# Antibody Fv mutants against putative pterin-4-alpha-carbinolamine dehydratase

Target, putative pterin-4-alpha-carbinolamine dehydratase: MIHKLTSEERSTQIGQLNGWQAARGRDAIQRQYQFADFNEAFGFMTRVAIKAQEMDHHPEWFNVYNKVEITLSTHEADGVTERDIKLARFIDEVAKSIQGA

Starting heavy and light chains, each numbered sequentially: VH: DVQLQESGPSLVKPSQTLSLTCSVTGDSIKRGLWSWIRKFPGNRLEYMGFVLYQGMTFYNPSLKSRISITRDTSKNQYYLDLNSVTTEDTATYYCANIVYGYWGQGTLVTVSA VL: DIVLTQSPATLSVTPGNSVSLSCRASQSISNALHWYQQKSHESPRLLIKYASELISGIPSRFSGSGSGTDFTLSINSVETEDFGMYFCQQFFLLPFTFGGGTKLEIK

Here is the predicted structure of the unmutated complex.
Amino acid sequence: MIHKLTSEERSTQIGQLNGWQAARGRDAIQRQYQFADFNEAFGFMTRVAIKAQEMDHHPEWFNVYNKVEITLSTHEADGVTERDIKLARFIDEVAKSIQGA
Amino acid sequence: DVQLQESGPSLVKPSQTLSLTCSVTGDSIKRGLWSWIRKFPGNRLEYMGFVLYQGMTFYNPSLKSRISITRDTSKNQYYLDLNSVTTEDTATYYCANIVYGYWGQGTLVTVSA
Amino acid sequence: DIVLTQSPATLSVTPGNSVSLSCRASQSISNALHWYQQKSHESPRLLIKYASELISGIPSRFSGSGSGTDFTLSINSVETEDFGMYFCQQFFLLPFTFGGGTKLEIK
């Protein structure tokens, strides 16, 4: 059973996430990441994909060289759910482990 | 119940292309990450590459220019092509999904004249 | 490439005793490490994911610990079915790499 967050719940969760923003014109959250090179960016995306398959919840993303834009929303709920928030937190931890090393 | 099964030749001559098929049942290869891994004589494992959802691929730099991984989502199969093989490519080849830890049974490919 | 060094290369043990297998990474890999078992004539079997998370269906005598660069697979009271090769594999950065393995054999 997938529950779409209310506007208040979404705003609260976005405020607790570092760097995630509501997507323009859509019930989704998004964030951009920049890495040192393509190898780091693709390694980041691969670690995200591993978690996504585990959760059966895959992000929408766009990559150009060292930049990755990730958009999260739950298609079945037509909006942001707690699954998106969980994945967003994981993605931030992966990025931190790579960039903060 | 995800199952992976390798198929292809067991003997390939030097300079030829090694071509293998991985048939997947119980999950869609449109999602997640699907890999080729090989084990050399002497138990050394090498991660050859993978295909991600949306079709992006990674190839180990040690194999760059010789390796290609493709897929046919309508057949739920993905493929390995390794060009210009030498006897050093003799190994057991596995298709695998490391997220769940599912591996095929492996297929020994011998490269010999 | 991130190098994983497994030690010892061979570990001889009498069933019933406990053992620890080491995997050391050439740089921090956080907890992005899997442990596999491979018995003769079988495919690798995932035992532990993310350094310490036991896979469903794997006996509780297996456990994993560590983070960063030093990782340990522990087998409490080794059984005869546990003999075989053990590999660690990192998925922190590409290319993903494996350790050289530890052979666990009967003493």
């Amino acid at each position: 059973m997938i529950h779409k967050l209310t506007s208040e719940e979404r705003s609260t969760q976005i405020g607790q996430l570092n760097g995630w923003q509501a997507a323009r014109g859509r019930d989704a959250i998004q964030r951009q990441y920049q890495f040192a090179d393509f190898n780091e960016a693709f390694g980041f995306m691969t670690r995200v994909a591993i978690k996504a398959q585990e959760m059966d919840h895959h992000p929408e993303w766009f990559n150009v060289y060292n930049k990755v834009e990730i958009t999260l929303s739950t298609h079945e709920a037509d909006g942001v759910t707690e699954r998106d928030i969980k994945l967003a937190r994981f993605i931030d931890e992966v990025a931190k482990s790579i960039q903060g090393a | 119940d995800v199952q992976l099964q390798e198929s292809g030749p067991s003997l390939v001559k030097p300079s030829q292309t090694l071509s293998l098929t991985c048939s997947v049942t119980g999950d869609s290869i449109k999602r997640g990450l699907w890999s080729w891994i090989r084990k050399f004589p002497g138990n050394r494992l090498e991660y050859m590459g993978f295909v991600l959802y949306q079709g992006m691929t990674f190839y180990n730099p040690s194999l760059k220019s010789r390796i290609s991984i493709t897929r046919d989502t309508s057949k739920n199969q993905y493929y390995l092509d390794l060009n210009s093989v030498t006897t050093e490519d003799t190994a057991t080849y596995y298709c695998a999904n490391i997220v769940y830890g599912y591996w095929g049974q492996g297929t020994l490919v011998t490269v010999s004249a | 490439d991130i190098v994983l060094t497994q030690s010892p290369a061979t570990l001889s043990v009498t069933p019933g005793n406990s053992v620890s297998l080491s995997c050391r990474a050439s740089q921090s890999i956080s907890n992005a490490l899997h442990w596999y078992q491979q018995k003769s004539h079988e495919s690798p079997r995932l035992l532990i994911k993310y350094a310490s998370e036991l896979i469903s269906g794997i006996p509780s005598r297996f456990s994993g610990s560590g983070s960063g660069t030093d990782f340990t697979l522990s087998i409490n009271s080794v059984e005869t079915e546990d003999f075989g090769m053990y590999f660690c594999q990192q998925f922190f950065l590409l290319p993903f790499t494996f350790g050289g393995g530890t052979k666990l054999e009967i003493k």

All structures and effects on binding are presumably reasonable guesses from a computer model, not measurements.

Mutant 1 had isoleucine in place of light Tyr50, a CDR-L2 residue that grazed target Ile50, Lys51, Glu54 and Phe90. It was predicted to weaken binding greatly. The antibody could not be placed reliably, so the ring may have mattered more than its faint contacts suggested.

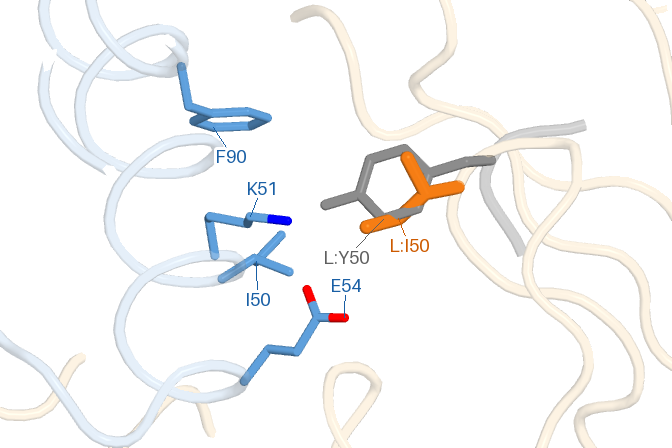
Isoleucine (orange) in place of light Tyr50 (gray), with target Ile50, Lys51, Glu54 and Phe90 (blue). Dashes in these pictures mark polar contacts in a single prediction; the text goes by what most predictions agree on, which may be fewer bonds.

Mutant 2 put tyrosine in place of heavy Leu52, which rested on target Phe42 and Trp61 from CDR-H2. The predicted effect was strongly negative, and no dependable binding mode emerged. A polar hydroxyl may have been hard to accommodate against this aromatic patch.

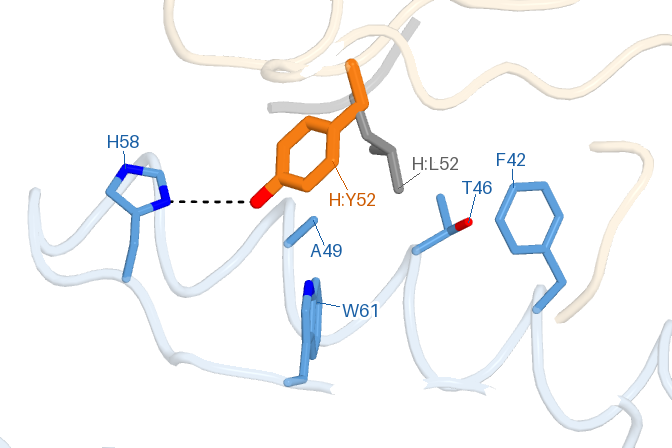
Tyrosine in place of heavy Leu52, with target Phe42, Thr46, Ala49, His58 and Trp61.

Mutant 3 had leucine in place of light Lys49, a framework residue salt-bridged to target Glu54. This was predicted to weaken binding. Leucine only brushed target Ile50 and Glu54, and the antibody shifted. Heavy Leu33 and Phe50 gained contact with target Phe42, while heavy Arg31 and Gly32 lost their hold on target Asp56 and His58. Removing the charge pair probably cost an anchor.

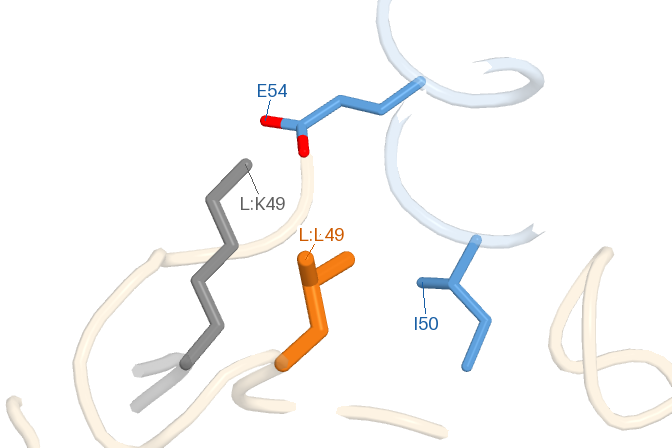
Leucine in place of light Lys49, with target Ile50 and Glu54.

Mutant 4 placed valine in place of heavy Leu52, the contact for target Phe42 and Trp61. The predicted effect was negative. Valine kept Phe42 but lost Trp61, and the antibody slid much as in mutant 3. The shorter side chain probably could not span both rings.

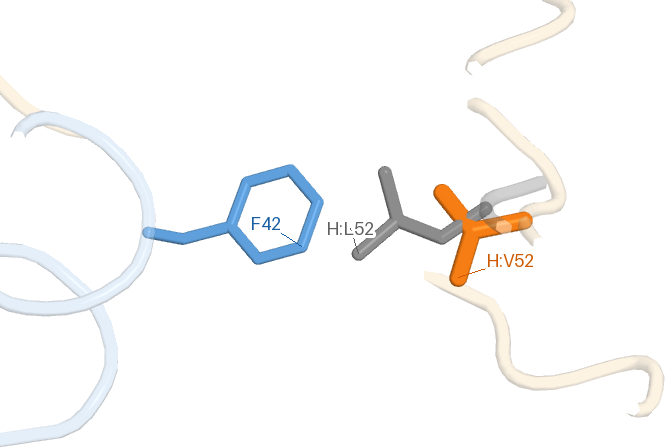
Valine in place of heavy Leu52 beside target Phe42, with the old binder laid onto the new pose.

Mutant 5 combined isoleucine in place of heavy Arg31, leucines in place of heavy Phe50 and Phe58, and glycine in place of light Phe91. The arginine had contacted target Asp56 and His58, and the rings had met target Thr46, Phe42 and Ile50, respectively. The set was predicted to weaken binding. The antibody docked differently, with the Gly91 backbone hydrogen-bonded to target Gln13 and Gln16 and neither leucine engaged. Losing so much aromatic surface along with a salt bridge may have undone the original fit.

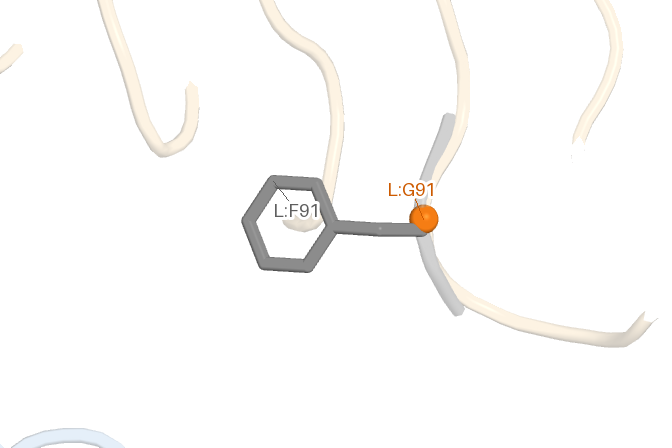
Glycine in place of light Phe91, with the old binder laid onto the new pose.

Mutant 6 had methionine in place of light Leu94, which lay against target Phe42 and Gly43 and hydrogen-bonded to Asn39 through its backbone. Binding was predicted to weaken. Methionine kept the hydrogen bond but leaned on target Thr46 instead, suggesting that branched leucine fitted better beside Phe42.

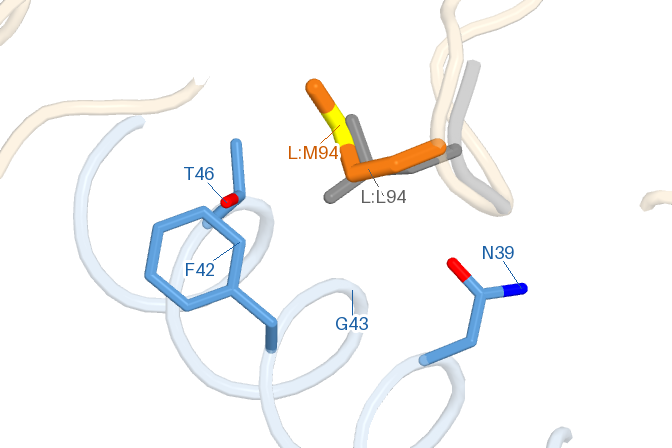
Methionine in place of light Leu94, with target Asn39, Phe42, Gly43 and Thr46.

Mutant 7 changed the heavy chain, with tyrosine in place of Phe50, methionine in place of Gln54, tryptophan in place of Met56 and tyrosine in place of Val99. In that order, the old residues had touched target Thr46; Trp61; Phe42 and Met45; and Ile50, Gln53 and Glu54. The predicted effect was very negative, with no trustworthy placement. The added bulk may have crowded the interface, though no single mutation could be blamed.

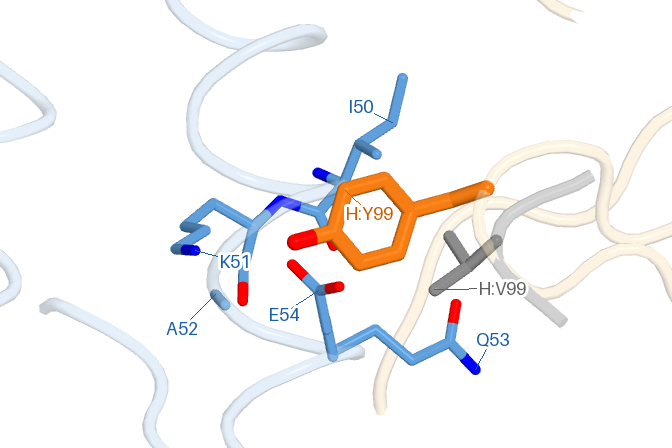
Tyrosine in place of heavy Val99, laid onto the earlier pose beside target Ile50, Gln53 and Glu54.

Mutant 8 carried tyrosines in place of heavy Trp34, heavy Met56 and light Ala32, and serine in place of heavy Phe50. Trp34 and Ala32 had skimmed target Gln53 and Arg47, while Met56 and Phe50 had covered target Phe42, Met45 and Thr46. Together the mutations were predicted to weaken binding sharply. The antibody relocated, light Tyr32 met target Gln13 and Ile85, and the new heavy residues found no lasting partner. Disrupted hydrophobic packing was a plausible cause.

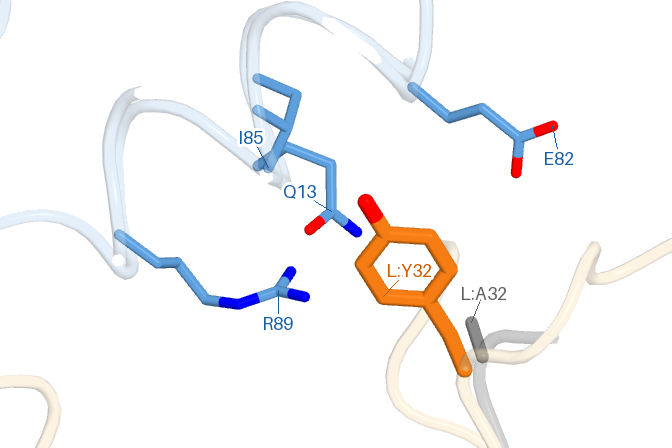
Tyrosine in place of light Ala32 near target Gln13, Glu82, Ile85 and Arg89, with the old binder laid onto the new pose.

Mutant 9 had phenylalanine in place of heavy Tyr100, which rested on target Gln53 from CDR-H3. It was predicted to strengthen binding and became the working design. The ring now lay against target Glu54 as well. Without its hydroxyl, it may have settled more closely along the carbon portions of these side chains.

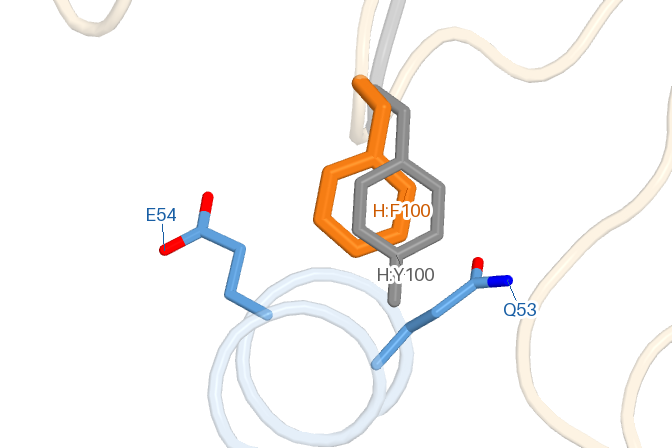
Phenylalanine in place of heavy Tyr100, with target Gln53 and Glu54.

Mutant 10 introduced phenylalanine in place of heavy Leu52, glutamine in place of heavy Met56, isoleucine in place of heavy Val99 and tyrosine in place of light Phe91. Leu52 and Met56 had covered the patch around target Phe42, Val99 had touched target Ile50, Gln53 and Glu54, and Phe91 had met Ile50. The predicted effect was positive, and all four entered the working design. In a shifted pose, Phe52 lay on target Phe42 and Met45, Ile99 on Thr46, Ala49, Ile50 and Gln53, and Tyr91 on Thr46, Arg47 and Ile50, while Gln56 had no stable partner. Light Ser30 gained a hydrogen bond to target Arg47. Fuller packing along the helix may have outweighed the lost bonds from heavy CDR-H1 to target Gln53, Asp56 and His58, but credit could not be divided among the mutations.

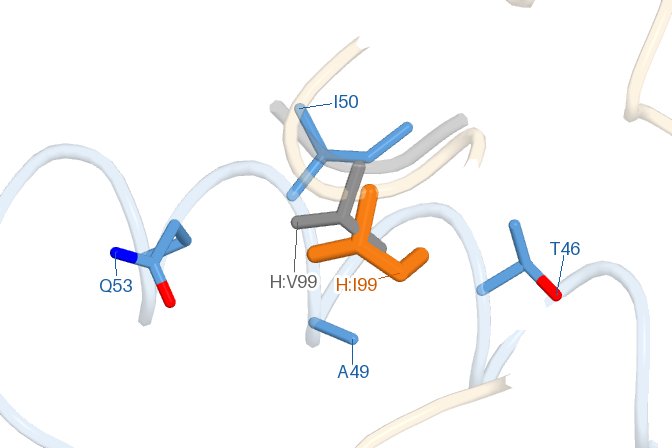
Isoleucine in place of heavy Val99 beside target Thr46, Ala49, Ile50 and Gln53, with the old binder laid onto the new pose.

Mutant 11 had isoleucine in place of heavy Phe58 and, on the light chain, leucine in place of Ser30, glutamate in place of Tyr91 and asparagine in place of Leu94. Phe58 had grazed target Phe38 and Asn39, Ser30 had bonded to Arg47, Tyr91 had covered Thr46, Arg47 and Ile50, and Leu94 had met Phe38, Asn39 and Phe42. This was predicted to weaken binding severely, leaving the pose uncertain. Polar side chains probably suited the hydrophobic contacts at 91 and 94 poorly.

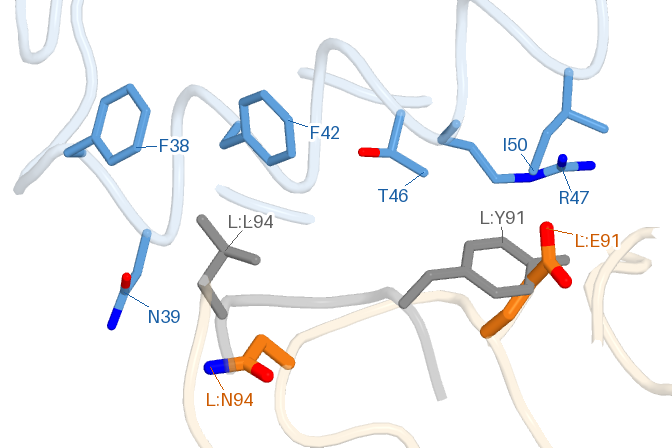
Glutamate and asparagine in place of light Tyr91 and Leu94, with target Phe38, Asn39, Phe42, Thr46, Arg47 and Ile50.

Mutant 12 put tryptophans in place of heavy Phe50 and light Tyr91, and tyrosines in place of heavy Phe58 and light Phe96. The old rings had lined the target surface from Phe38 to Ile50, including Phe42 and Thr46. The predicted effect was strongly negative. No convincing complex formed, perhaps because every replacement was larger and space was limited.

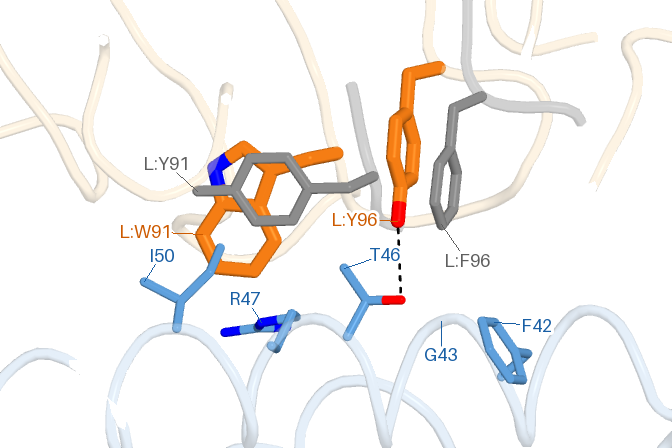
Tryptophan and tyrosine in place of light Tyr91 and Phe96, with target Phe42, Gly43, Thr46, Arg47 and Ile50.

Mutant 13 had valine in place of heavy Phe50, with tyrosine in place of light Asn31, lysine in place of light Tyr91 and threonine in place of light Leu93. Phe50 had rested on target Phe42 and Tyr91 on Thr46, Arg47 and Ile50, while Asn31 and Leu93 had made only glancing contacts near Arg47 and Asn39. Binding was predicted to weaken greatly. The antibody moved elsewhere, with Tyr31 on target Glu82 and the Lys91 backbone bonded to Gln13 and Gln16. Loss of the two rings may have released it, as in mutant 5.

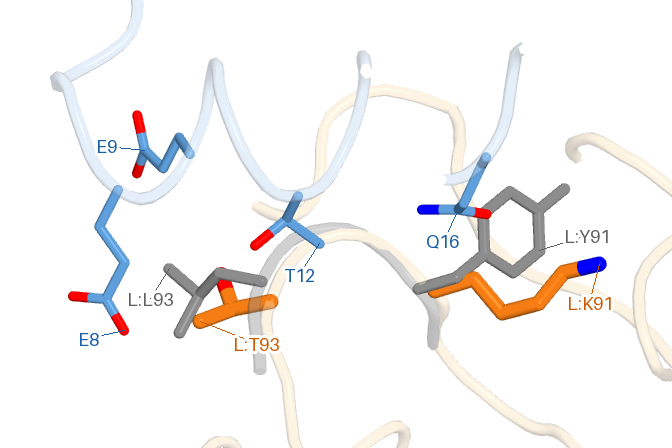
Lysine and threonine in place of light Tyr91 and Leu93 near target Glu8, Glu9, Thr12 and Gln16, with the old binder laid onto the new pose.

Mutant 14 combined phenylalanine in place of heavy Tyr53 with isoleucine in place of light Ser30, proline in place of light Tyr50 and aspartate in place of light Glu53. Tyr53 had brushed target Trp61, Ser30 had bonded to Arg47, and Glu53 had sat near the like-charged Glu54. Tyr50 had hydrogen-bonded to the backbone of target Arg47 and Lys51 and touched Ile50 and Phe90. The predicted effect was very negative. Phe53 and Ile30 packed against target Trp61 and Arg47, but Pro50 retained only Ile50, Asp53 still faced Glu54, and the light Lys49 salt bridge disappeared. Given mutant 1, losing Tyr50 probably contributed.

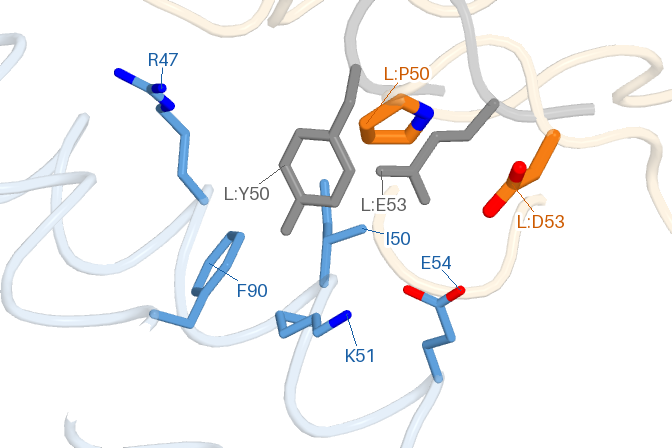
Proline and aspartate in place of light Tyr50 and Glu53, with target Arg47, Ile50, Lys51, Glu54 and Phe90.

Mutant 15 had isoleucine in place of heavy Thr57, a CDR-H2 residue with no consistent target contact. It was predicted to strengthen binding and was kept in the working design. Isoleucine only grazed target Phe38, but heavy Gln56 now leaned on that ring, and heavy Tyr53 and Gln54 hydrogen-bonded to target Trp61. The benefit may have come indirectly, from a better-seated loop.

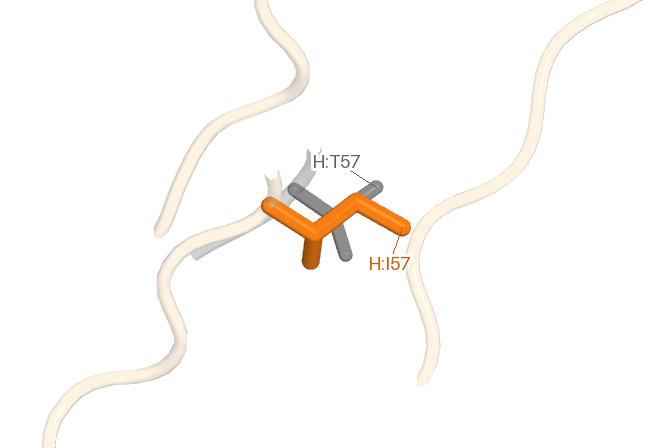
Isoleucine in place of heavy Thr57, with no target residue close enough to draw.

Mutant 16 put lysine in place of heavy Ile99, which sat against target Thr46, Ala49, Ile50 and Gln53. The mutation was predicted to weaken binding drastically, and the model found no reliable pose. Burying a charge on this largely nonpolar surface was probably costly.

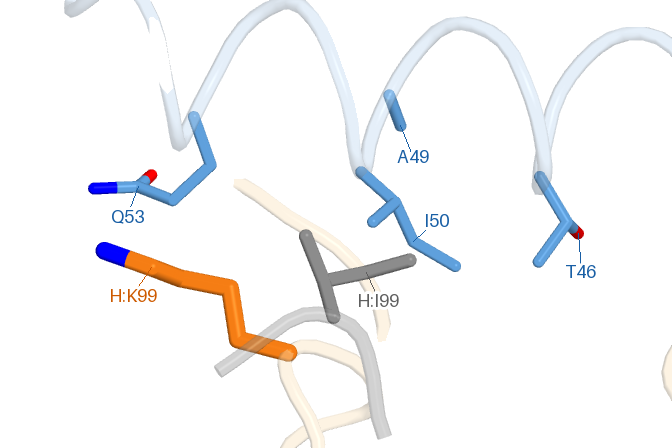
Lysine in place of heavy Ile99, laid onto the earlier pose beside target Thr46, Ala49, Ile50 and Gln53.

The best design was mutant 15, carrying heavy Phe52, Gln56, Ile57, Ile99 and Phe100 and light Tyr91. It had a confidently modelled interface and was predicted to bind far better than the start.

Final sequences: VH: DVQLQESGPSLVKPSQTLSLTCSVTGDSIKRGLWSWIRKFPGNRLEYMGFVFYQGQIFYNPSLKSRISITRDTSKNQYYLDLNSVTTEDTATYYCANIIFGYWGQGTLVTVSA VL: DIVLTQSPATLSVTPGNSVSLSCRASQSISNALHWYQQKSHESPRLLIKYASELISGIPSRFSGSGSGTDFTLSINSVETEDFGMYFCQQYFLLPFTFGGGTKLEIK

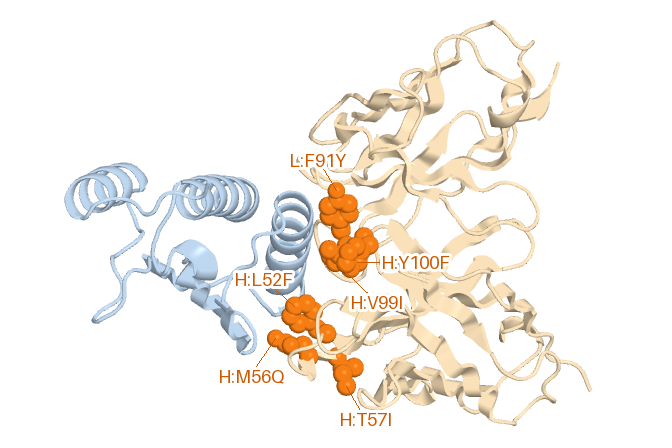
The final complex, with the target pale blue, the binder pale orange and side chains that differ from the start as orange spheres.

Overall, the predictions favored close hydrophobic cover of the target helix running from Phe38 to Glu54. Around target Phe42, the preferred residues were phenylalanine at heavy 50 and 52 and leucine at light 94. Around target Thr46 and Ile50, they were isoleucine at heavy 99 and tyrosine at light 91. Support for heavy 50, phenylalanine at 52, isoleucine at 99 and light 91 came from combined mutations, whereas single mutations supported heavy Phe100 beside target Gln53 and heavy Ile57 near Phe38.

The favored polar contacts were light Lys49 paired with target Glu54, light Tyr50 bonded to the helix backbone, light Ser30 to Arg47, and heavy Tyr53 and Gln54 to Trp61. The predictions argued against charge at heavy 99, valine or tyrosine at heavy 52, methionine at light 94, replacing light Lys49 or Tyr50, and enlarging or stripping out several central rings at once.